The binder covers a mixed surface on molybdopterin-guanine dinucleotide biosynthesis protein A from Halobacteria. The site takes in helices, a strand and neighboring loops, with many acidic side chains set among prolines and other nonpolar residues. The binder is a three-helix miniprotein of 67 residues.

Target sequence: MTGEDPPSYDTEELSDTLETDPRADPDVVGVVLAGGTSSRFGEANKLLADVDGESLVRHATRTLLRADLSAVVVVVGYEAESVRAVLSDLDVRVVTNPDYEDGLSTTVTTGLRAVGSADAVVFLPGDMPSVDPTTVEHLIDAYRAGVGTAIAAAYDGHRGNPVLFDRTHFDALRAVEGDVGGRPVFVASDDSALIDVPDPGVLMDIDTLEDLQ

Starting binder sequence: RVPKSELEAGENRTPEQVVENYRKVFLRALEAFLEAARNGGRKEFEKQGRVLIYAGSLLRRAIREAQ

Folding the sequences together gives this model.
Amino acid sequence: MTGEDPPSYDTEELSDTLETDPRADPDVVGVVLAGGTSSRFGEANKLLADVDGESLVRHATRTLLRADLSAVVVVVGYEAESVRAVLSDLDVRVVTNPDYEDGLSTTVTTGLRAVGSADAVVFLPGDMPSVDPTTVEHLIDAYRAGVGTAIAAAYDGHRGNPVLFDRTHFDALRAVEGDVGGRPVFVASDDSALIDVPDPGVLMDIDTLEDLQ
Amino acid sequence: RVPKSELEAGENRTPEQVVENYRKVFLRALEAFLEAARNGGRKEFEKQGRVLIYAGSLLRRAIREAQ
């Protein structure tokens, strides 16, 4: 400590200030992106592969269901009926993307149609079974605090998922084409922020059978 | 890619380990803030300031919950 004491800031006082943000009660909808194919996963659909007794897509979906979201939407595409069946007992809205072969952007667009008038969306890929619900809560809380309008979870400085987008980004998200999701919108925005979290699951997607081991 | 053992250990963390994990998060936010102070424009500096304050609130919560 120097010979001059720096100004003392009470973290509880800072917490109170953050809680008075104008978006104190935003309508945030979660979207599981489960429309893609599993070409690198062999012949099986990776979203239906089992981890600890549940399919990958169920793990991702339950992560969002355990967070403070107003609703959870699951966008299915490849083998939509099989994926829908493993979600049938969950309190989610399942929507089908018939254009899934045209790339991830079509799954994102399908999800945005389903969120309606929500203030923000949280996207989570269906092949990421290890994200902690606390991470989702951290993104929502950072959004309420005005940290940014596009907020991505990170671990050890590496950008991962989920990613939250305020509705001001929805038109840009709809304009993305091809096998690309929200990344170009996030990178292009001056109001995007990374929130580092103690959750390595934000970097863990399942691409191959070996990834399950 | 994150080792499987780290994922499993995270689910059984002690209160002290949880605080240390959020301390590391805070320190990374501080590094980003200092980099913005050196080389960022005004918008980036202000954004990293908001991130740092938020990371501090997470650390404070973890400390309270460990007591």

In the starting design, the binder's N-terminus and first helix lie against target Y155, P200 and M204. Its second helix crosses target D196 to P198, and its third runs past target H138, D141, V147 and I195. Each variant makes one replacement in the running best, which at first is the starting design. All structures and outcomes here come from computation, and none has been measured in an experiment.

## R60Y

The predicted effect of R60Y on binding is strongly detrimental. Binder R60, in the third helix, rests against target E12. With tyrosine there, the binder cannot be placed reliably on the target, so there are no new contacts to compare. A flexible, positive side chain may suit this acidic stretch better than a neutral ring, although that modest contact hardly explains so large a loss. The starting design remains the running best.

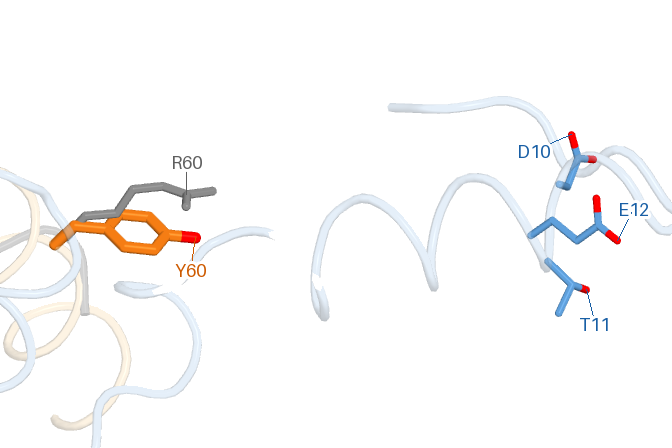
R60Y beside target D10, T11 and E12, with the old side chain in gray, the new one in orange and the target's residues in blue. In every panel, a dashed line is a polar contact in that particular model; the text follows the consensus of the predictions, so the two can differ.

## R13F

Change: R13F. Expected effect on the binder's hold on the target: much looser. Binder R13 sits in the loop after the first helix and hydrogen-bonds to the backbone of target P198. The variant yields no trustworthy model of the complex. Phenylalanine has no side-chain donor, so the loss of a polar anchor is a plausible cause. R13 stays.

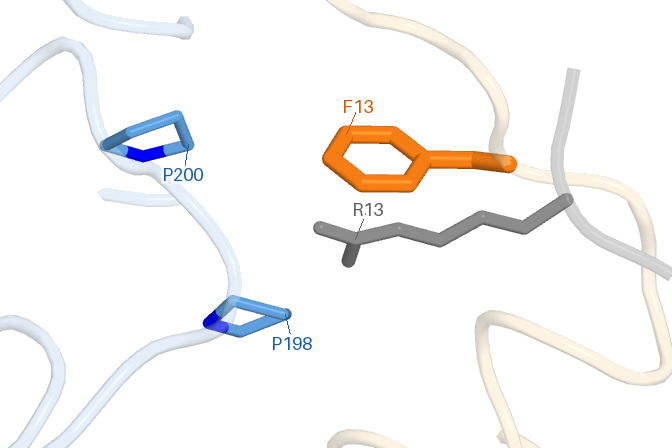
R13F with target P198 and P200.

## Y54N

It seems from the prediction that the Y54N variant binds the target far less strongly than the running best. Binder Y54, in the third helix, nestles among target H138, D141, A142, V147 and I195 and hydrogen-bonds to the H138 backbone. With asparagine, the binder's position becomes uncertain. Asparagine can form hydrogen bonds, but it is probably too short and too polar to stand in for the ring. Y54 is retained.

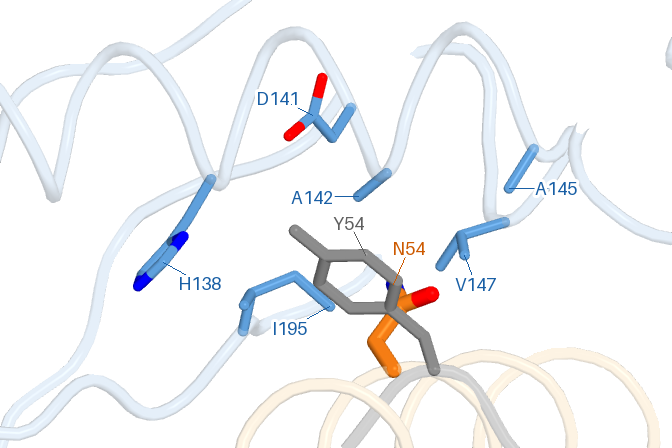
Y54N laid onto the earlier design's pose, among target H138, D141, A142, V147 and I195.

## N21F

The computed outcome of N21F for engagement of the target is a large loss. Binder N21, in the second helix, touches target P198, and no dependable arrangement emerges once it is replaced. Aromatic rings often stack well on proline, but this spot may lack room for one. The replacement is not kept.

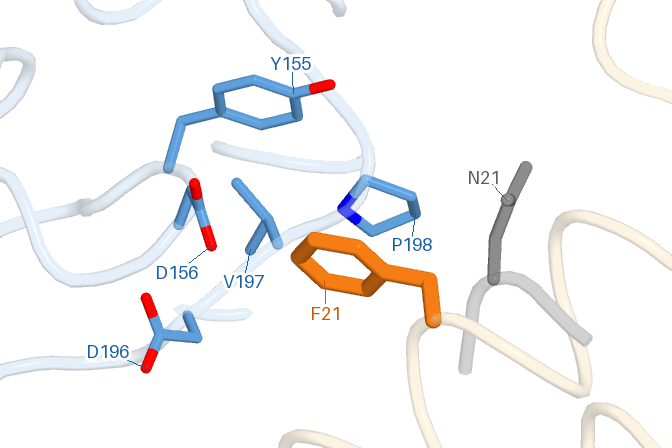
N21F near target Y155, D156, D196, V197 and P198.

## R1N

The R1N variant is predicted to bind the target much worse. At the binder's N-terminus, R1 forms a salt bridge with target D211. Asparagine still reaches D211, but through a hydrogen bond without the pairing of charges. Elsewhere, binder R50 loses its hydrogen bond to the backbone of target V147. Either change could contribute to the loss, and R1 is kept.

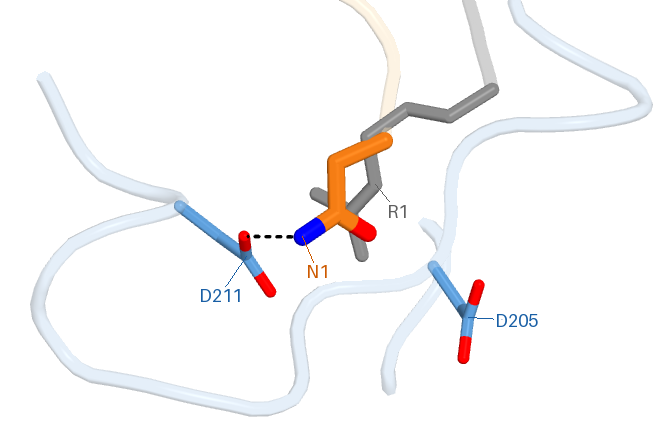
R1N with target D205 and D211, the old binder laid onto the new pose.

## K47L

The modelled effect of K47L on binding is favorable. Binder K47, in the third helix, lies against target S192 and A193 and hydrogen-bonds to the S192 backbone. Leucine gives up that bond and settles against target D191 and A193. A compact nonpolar side chain probably covers the alanine well and avoids the cost of partly burying a charge. K47L is carried forward, and this variant becomes the running best.

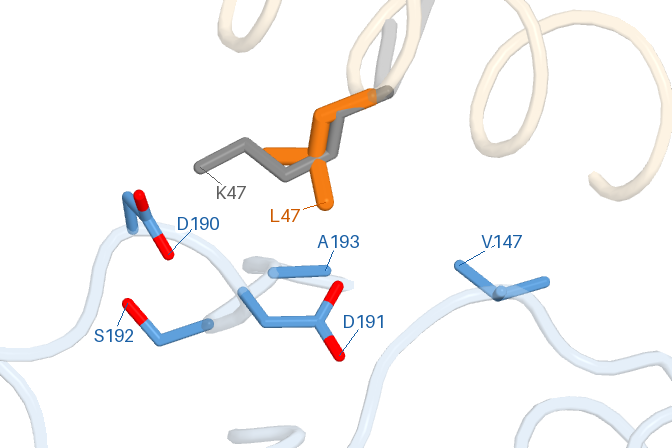
K47L with target V147 and the stretch from D190 to A193.

## Y54F

Change: Y54F. Predicted effect on the binder's hold on the target: far looser. Phenylalanine preserves the ring that binder Y54 sets against target A142, V147 and I195, but lacks the hydroxyl that can bond to the backbone of target H138. Even this small deletion leaves the complex without a reliable structure. Taken with Y54N, it suggests that the site needs both the ring and a donor at its tip. The running best keeps Y54.

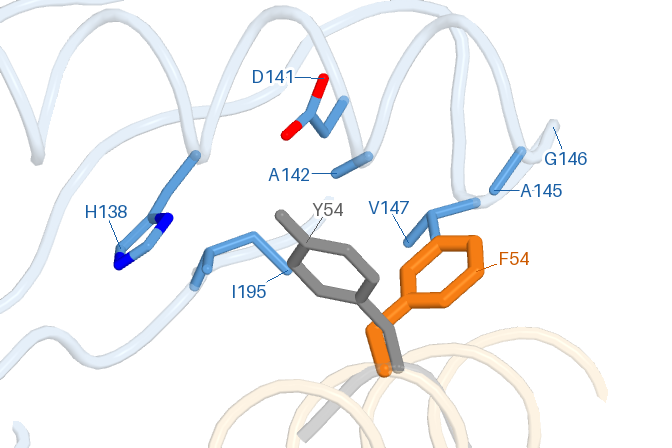
Y54F laid onto the earlier design's pose, with target H138, D141, A142, V147 and I195.

## L47E

The L47E variant seems, as modelled, to bind the target much less strongly than the running best. Binder L47 contacts target D191 and A193, whereas the glutamate variant has no well-defined placement. A negative charge here would probably be repelled by target D190 and D191, and would make a poor partner for the alanine. L47 stays.

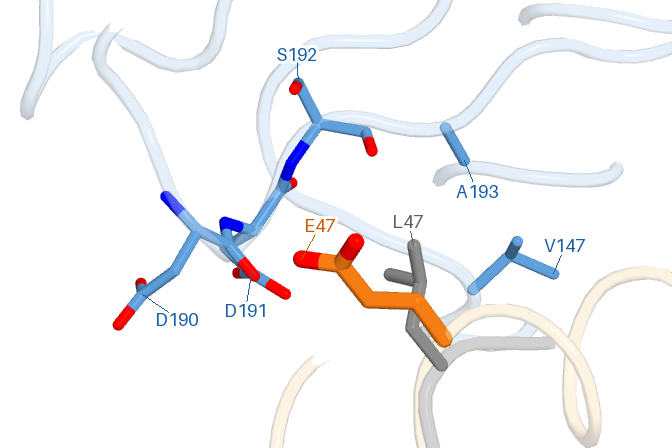
L47E laid onto the earlier design's pose, beside target V147, D190, D191, S192 and A193.

## L47N

The predicted outcome of L47N for engagement of the target is a heavy loss. Asparagine is close to leucine in size and carries no charge, yet nothing dependable takes the place of leucine's contacts with target D191 and A193. Charge repulsion therefore cannot be the whole story at this position, and nonpolar character appears to matter. The running best is unchanged.

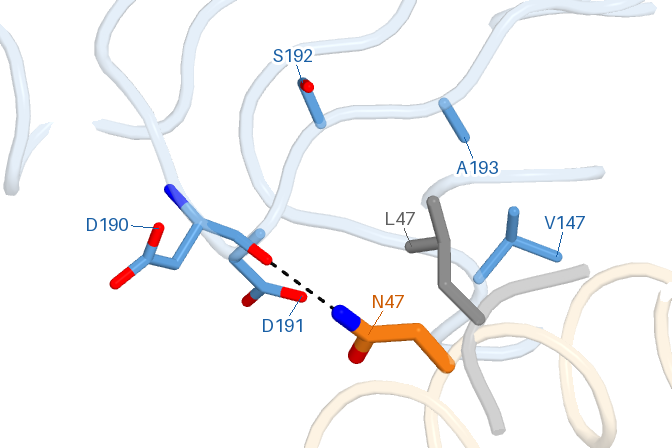
L47N with target V147, D190, D191, S192 and A193.

## Y22H

The Y22H variant is expected to bind the target far worse. From the binder's second helix, Y22 spans target H138 and P198 and hydrogen-bonds to H138. Where the histidine variant sits is unresolved. Its smaller, more polar ring may be unable to reach both target residues while keeping the bond. Y22 is retained.

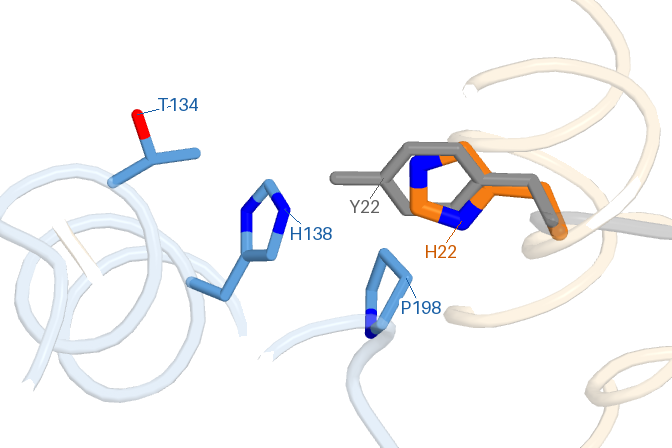
Y22H laid onto the earlier design's pose, with target T134, H138 and P198.

## L7V

The computed effect of L7V on binding is highly detrimental. Binder L7, in the first helix, covers a nonpolar patch formed by target P200 and M204. The valine variant gives no credible bound arrangement. Valine is also hydrophobic, but it is shorter and its branching next to the backbone is less suited to a helix, so it may fall short of the patch or unsettle the helix. L7 stays.

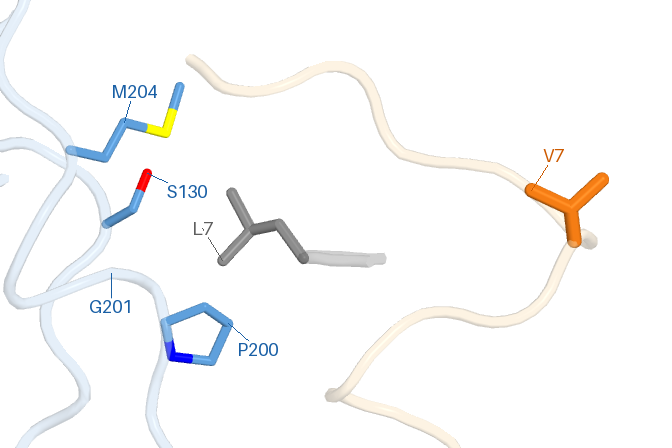
L7V laid onto the earlier design's pose, near target S130, P200, G201 and M204.

## R61M

Change: R61M. Modelled effect on the binder's hold on the target: much looser. Binder R61, late in the third helix, forms a salt bridge with target D141. With methionine, the docking is too uncertain to read contacts from. Methionine offers much of arginine's length without its charge, which points to the charge as the useful feature. The replacement is dropped.

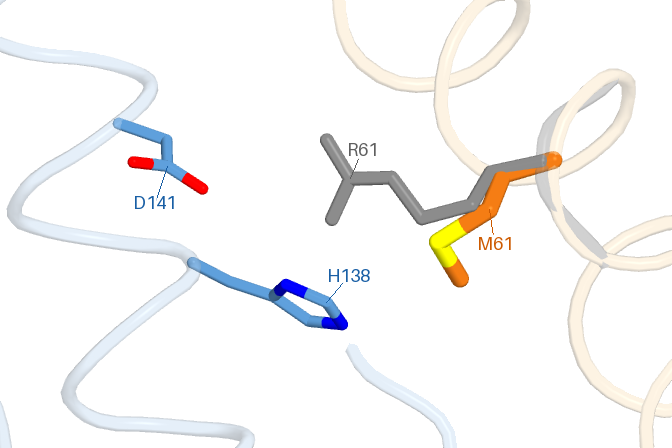
R61M laid onto the earlier design's pose, with target H138 and D141.

## R28K

By prediction, the R28K variant seems to bind the target far less strongly than the running best. Binder R28, in the second helix, forms salt bridges with both target D156 and D196. Lysine keeps the positive charge, but the variant finds no convincing position on the target. Arginine's broad guanidinium group can engage two carboxylates at once, and lysine's single amine probably cannot match that geometry. R28 is kept.

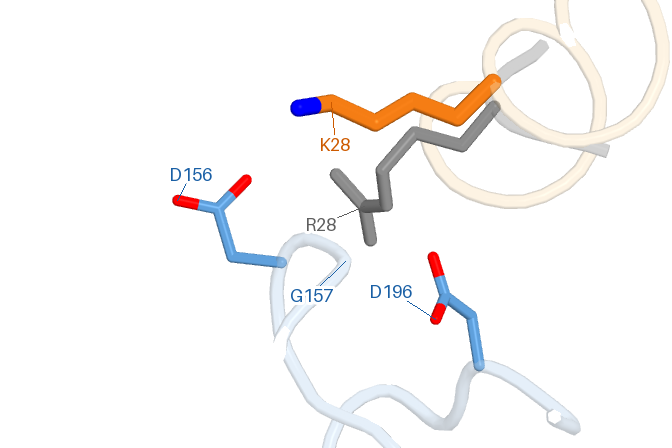
R28K laid onto the earlier design's pose, with target D156, G157 and D196.

## L58Y

The expected outcome of L58Y for engagement of the target is a large loss. Binder L58, in the third helix, leans on target H138, and the tyrosine variant cannot be positioned with any certainty. Binder Y22 and Y54 already touch the same histidine, so another large ring may crowd the area. L58 remains.

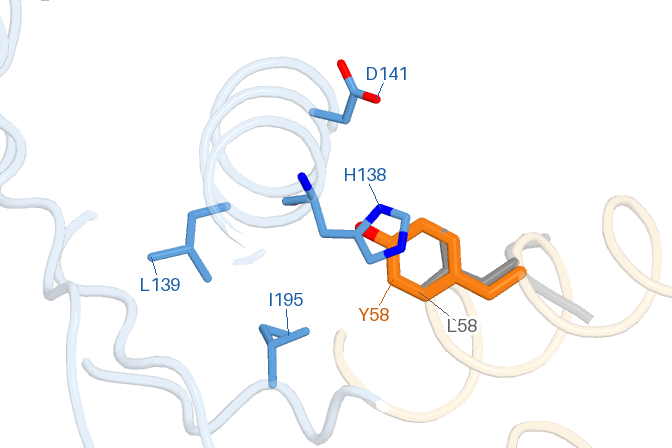
L58Y laid onto the earlier design's pose, near target H138, L139, D141 and I195.

## L47F

The L47F variant is computed to bind the target much worse. Binder L47 fits against target D191 and A193, while phenylalanine leaves the structure of the complex in doubt. Being nonpolar is apparently not enough, and the rigid ring may be too bulky. Leucine ranks above lysine, glutamate, asparagine and phenylalanine here, and it stays.

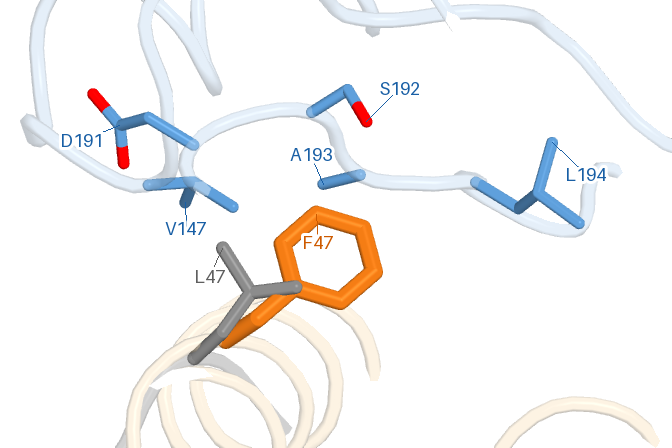
L47F laid onto the earlier design's pose, with target V147, D191, S192, A193 and L194.

## G10Y

The predicted effect of G10Y on binding is strongly favorable. Binder G10, in the first helix, has no lasting contact with the target. Tyrosine lies across target D132, P198, D199 and P200 and hydrogen-bonds to D132. It probably fills an empty space, with a ring that suits the prolines and a hydroxyl that suits the aspartate. Replacing glycine may also steady the helix.

Other contacts adjust as well. Binder R13 gains a salt bridge with target D132, binder R28 now touches target G157, and binder V2 trades target P200 for M204. Binder R1 loses a hydrogen bond to the backbone of target D205. G10Y joins K47L in the running best.

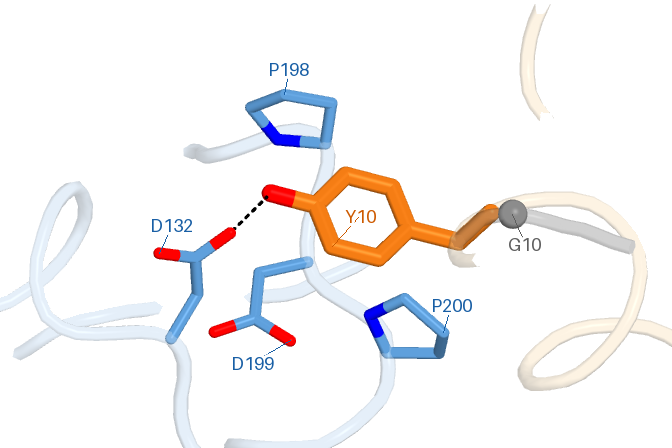
G10Y with target D132, P198, D199 and P200.

## L7D

Change: L7D. Computed effect on the binder's hold on the target: far looser. In the running best, binder L7 sits against target S130, P200 and M204. Aspartate makes no persistent contact, the binder shifts, and binder V2 comes away from target Y155, L203 and M204. A short, charged side chain is likely a poor match for this mostly nonpolar patch. Together with L7V, the result suggests a need for both leucine's reach and its hydrophobicity, and L7 is retained.

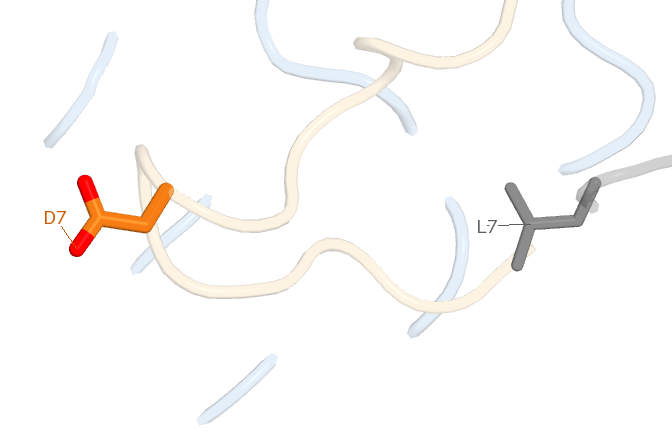
L7D with the old binder laid onto the new pose and no target residue near enough to be drawn.

## The best design

The best design overall carries G10Y and K47L. It is predicted to bind far better than the starting design, and its interface is modelled with confidence.

Final binder sequence: RVPKSELEAYENRTPEQVVENYRKVFLRALEAFLEAARNGGRKEFELQGRVLIYAGSLLRRAIREAQ

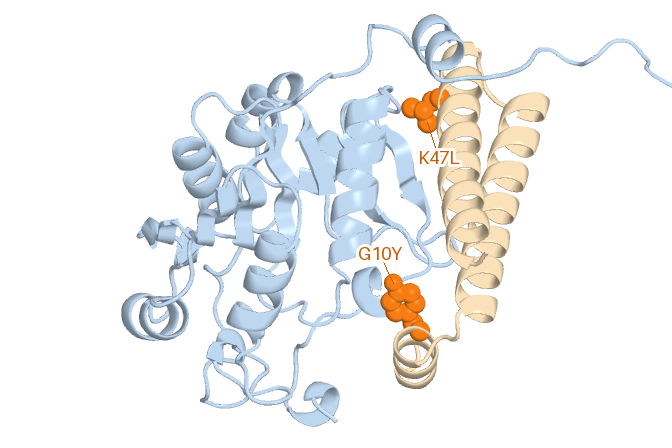
The whole final complex, with the target in pale blue, the binder in pale orange and the side chains that differ from the start as orange spheres.

## What this target wants from a binder

The predictions favor tyrosine where a ring can lie on the target and also form a hydrogen bond. Binder Y10 does this at target D132 and the nearby prolines, Y22 between target H138 and P198, and Y54 among target H138, A142, V147 and I195.

They favor medium-sized aliphatic side chains at binder positions 7, 47 and 58, where leucines meet target P200 and M204, A193, and H138 respectively. Binder V2, V25, V51 and I53 add nonpolar contact, although no variant tests them. At binder position 21, the small asparagine is preferred to phenylalanine.

Near the target's acidic residues, the predictions favor arginine. In the best design, binder R13 pairs with target D132, R28 with target D156 and D196, and R61 with target D141. The untested binder K43 and R50 pair with target D190 and D191. Arginine is also preferred to the alternatives tried at binder positions 1 and 60, though neither shows a steady contact in the final model.

The predictions weigh against polar or acidic side chains at binder position 47, aspartate at 7, and bulky rings at 21, 47 and 58, as well as against removing the charge from a salt bridge. They also favor caution with replacements that look conservative, since Y54F, R28K and L7V each bring a large loss in predicted binding.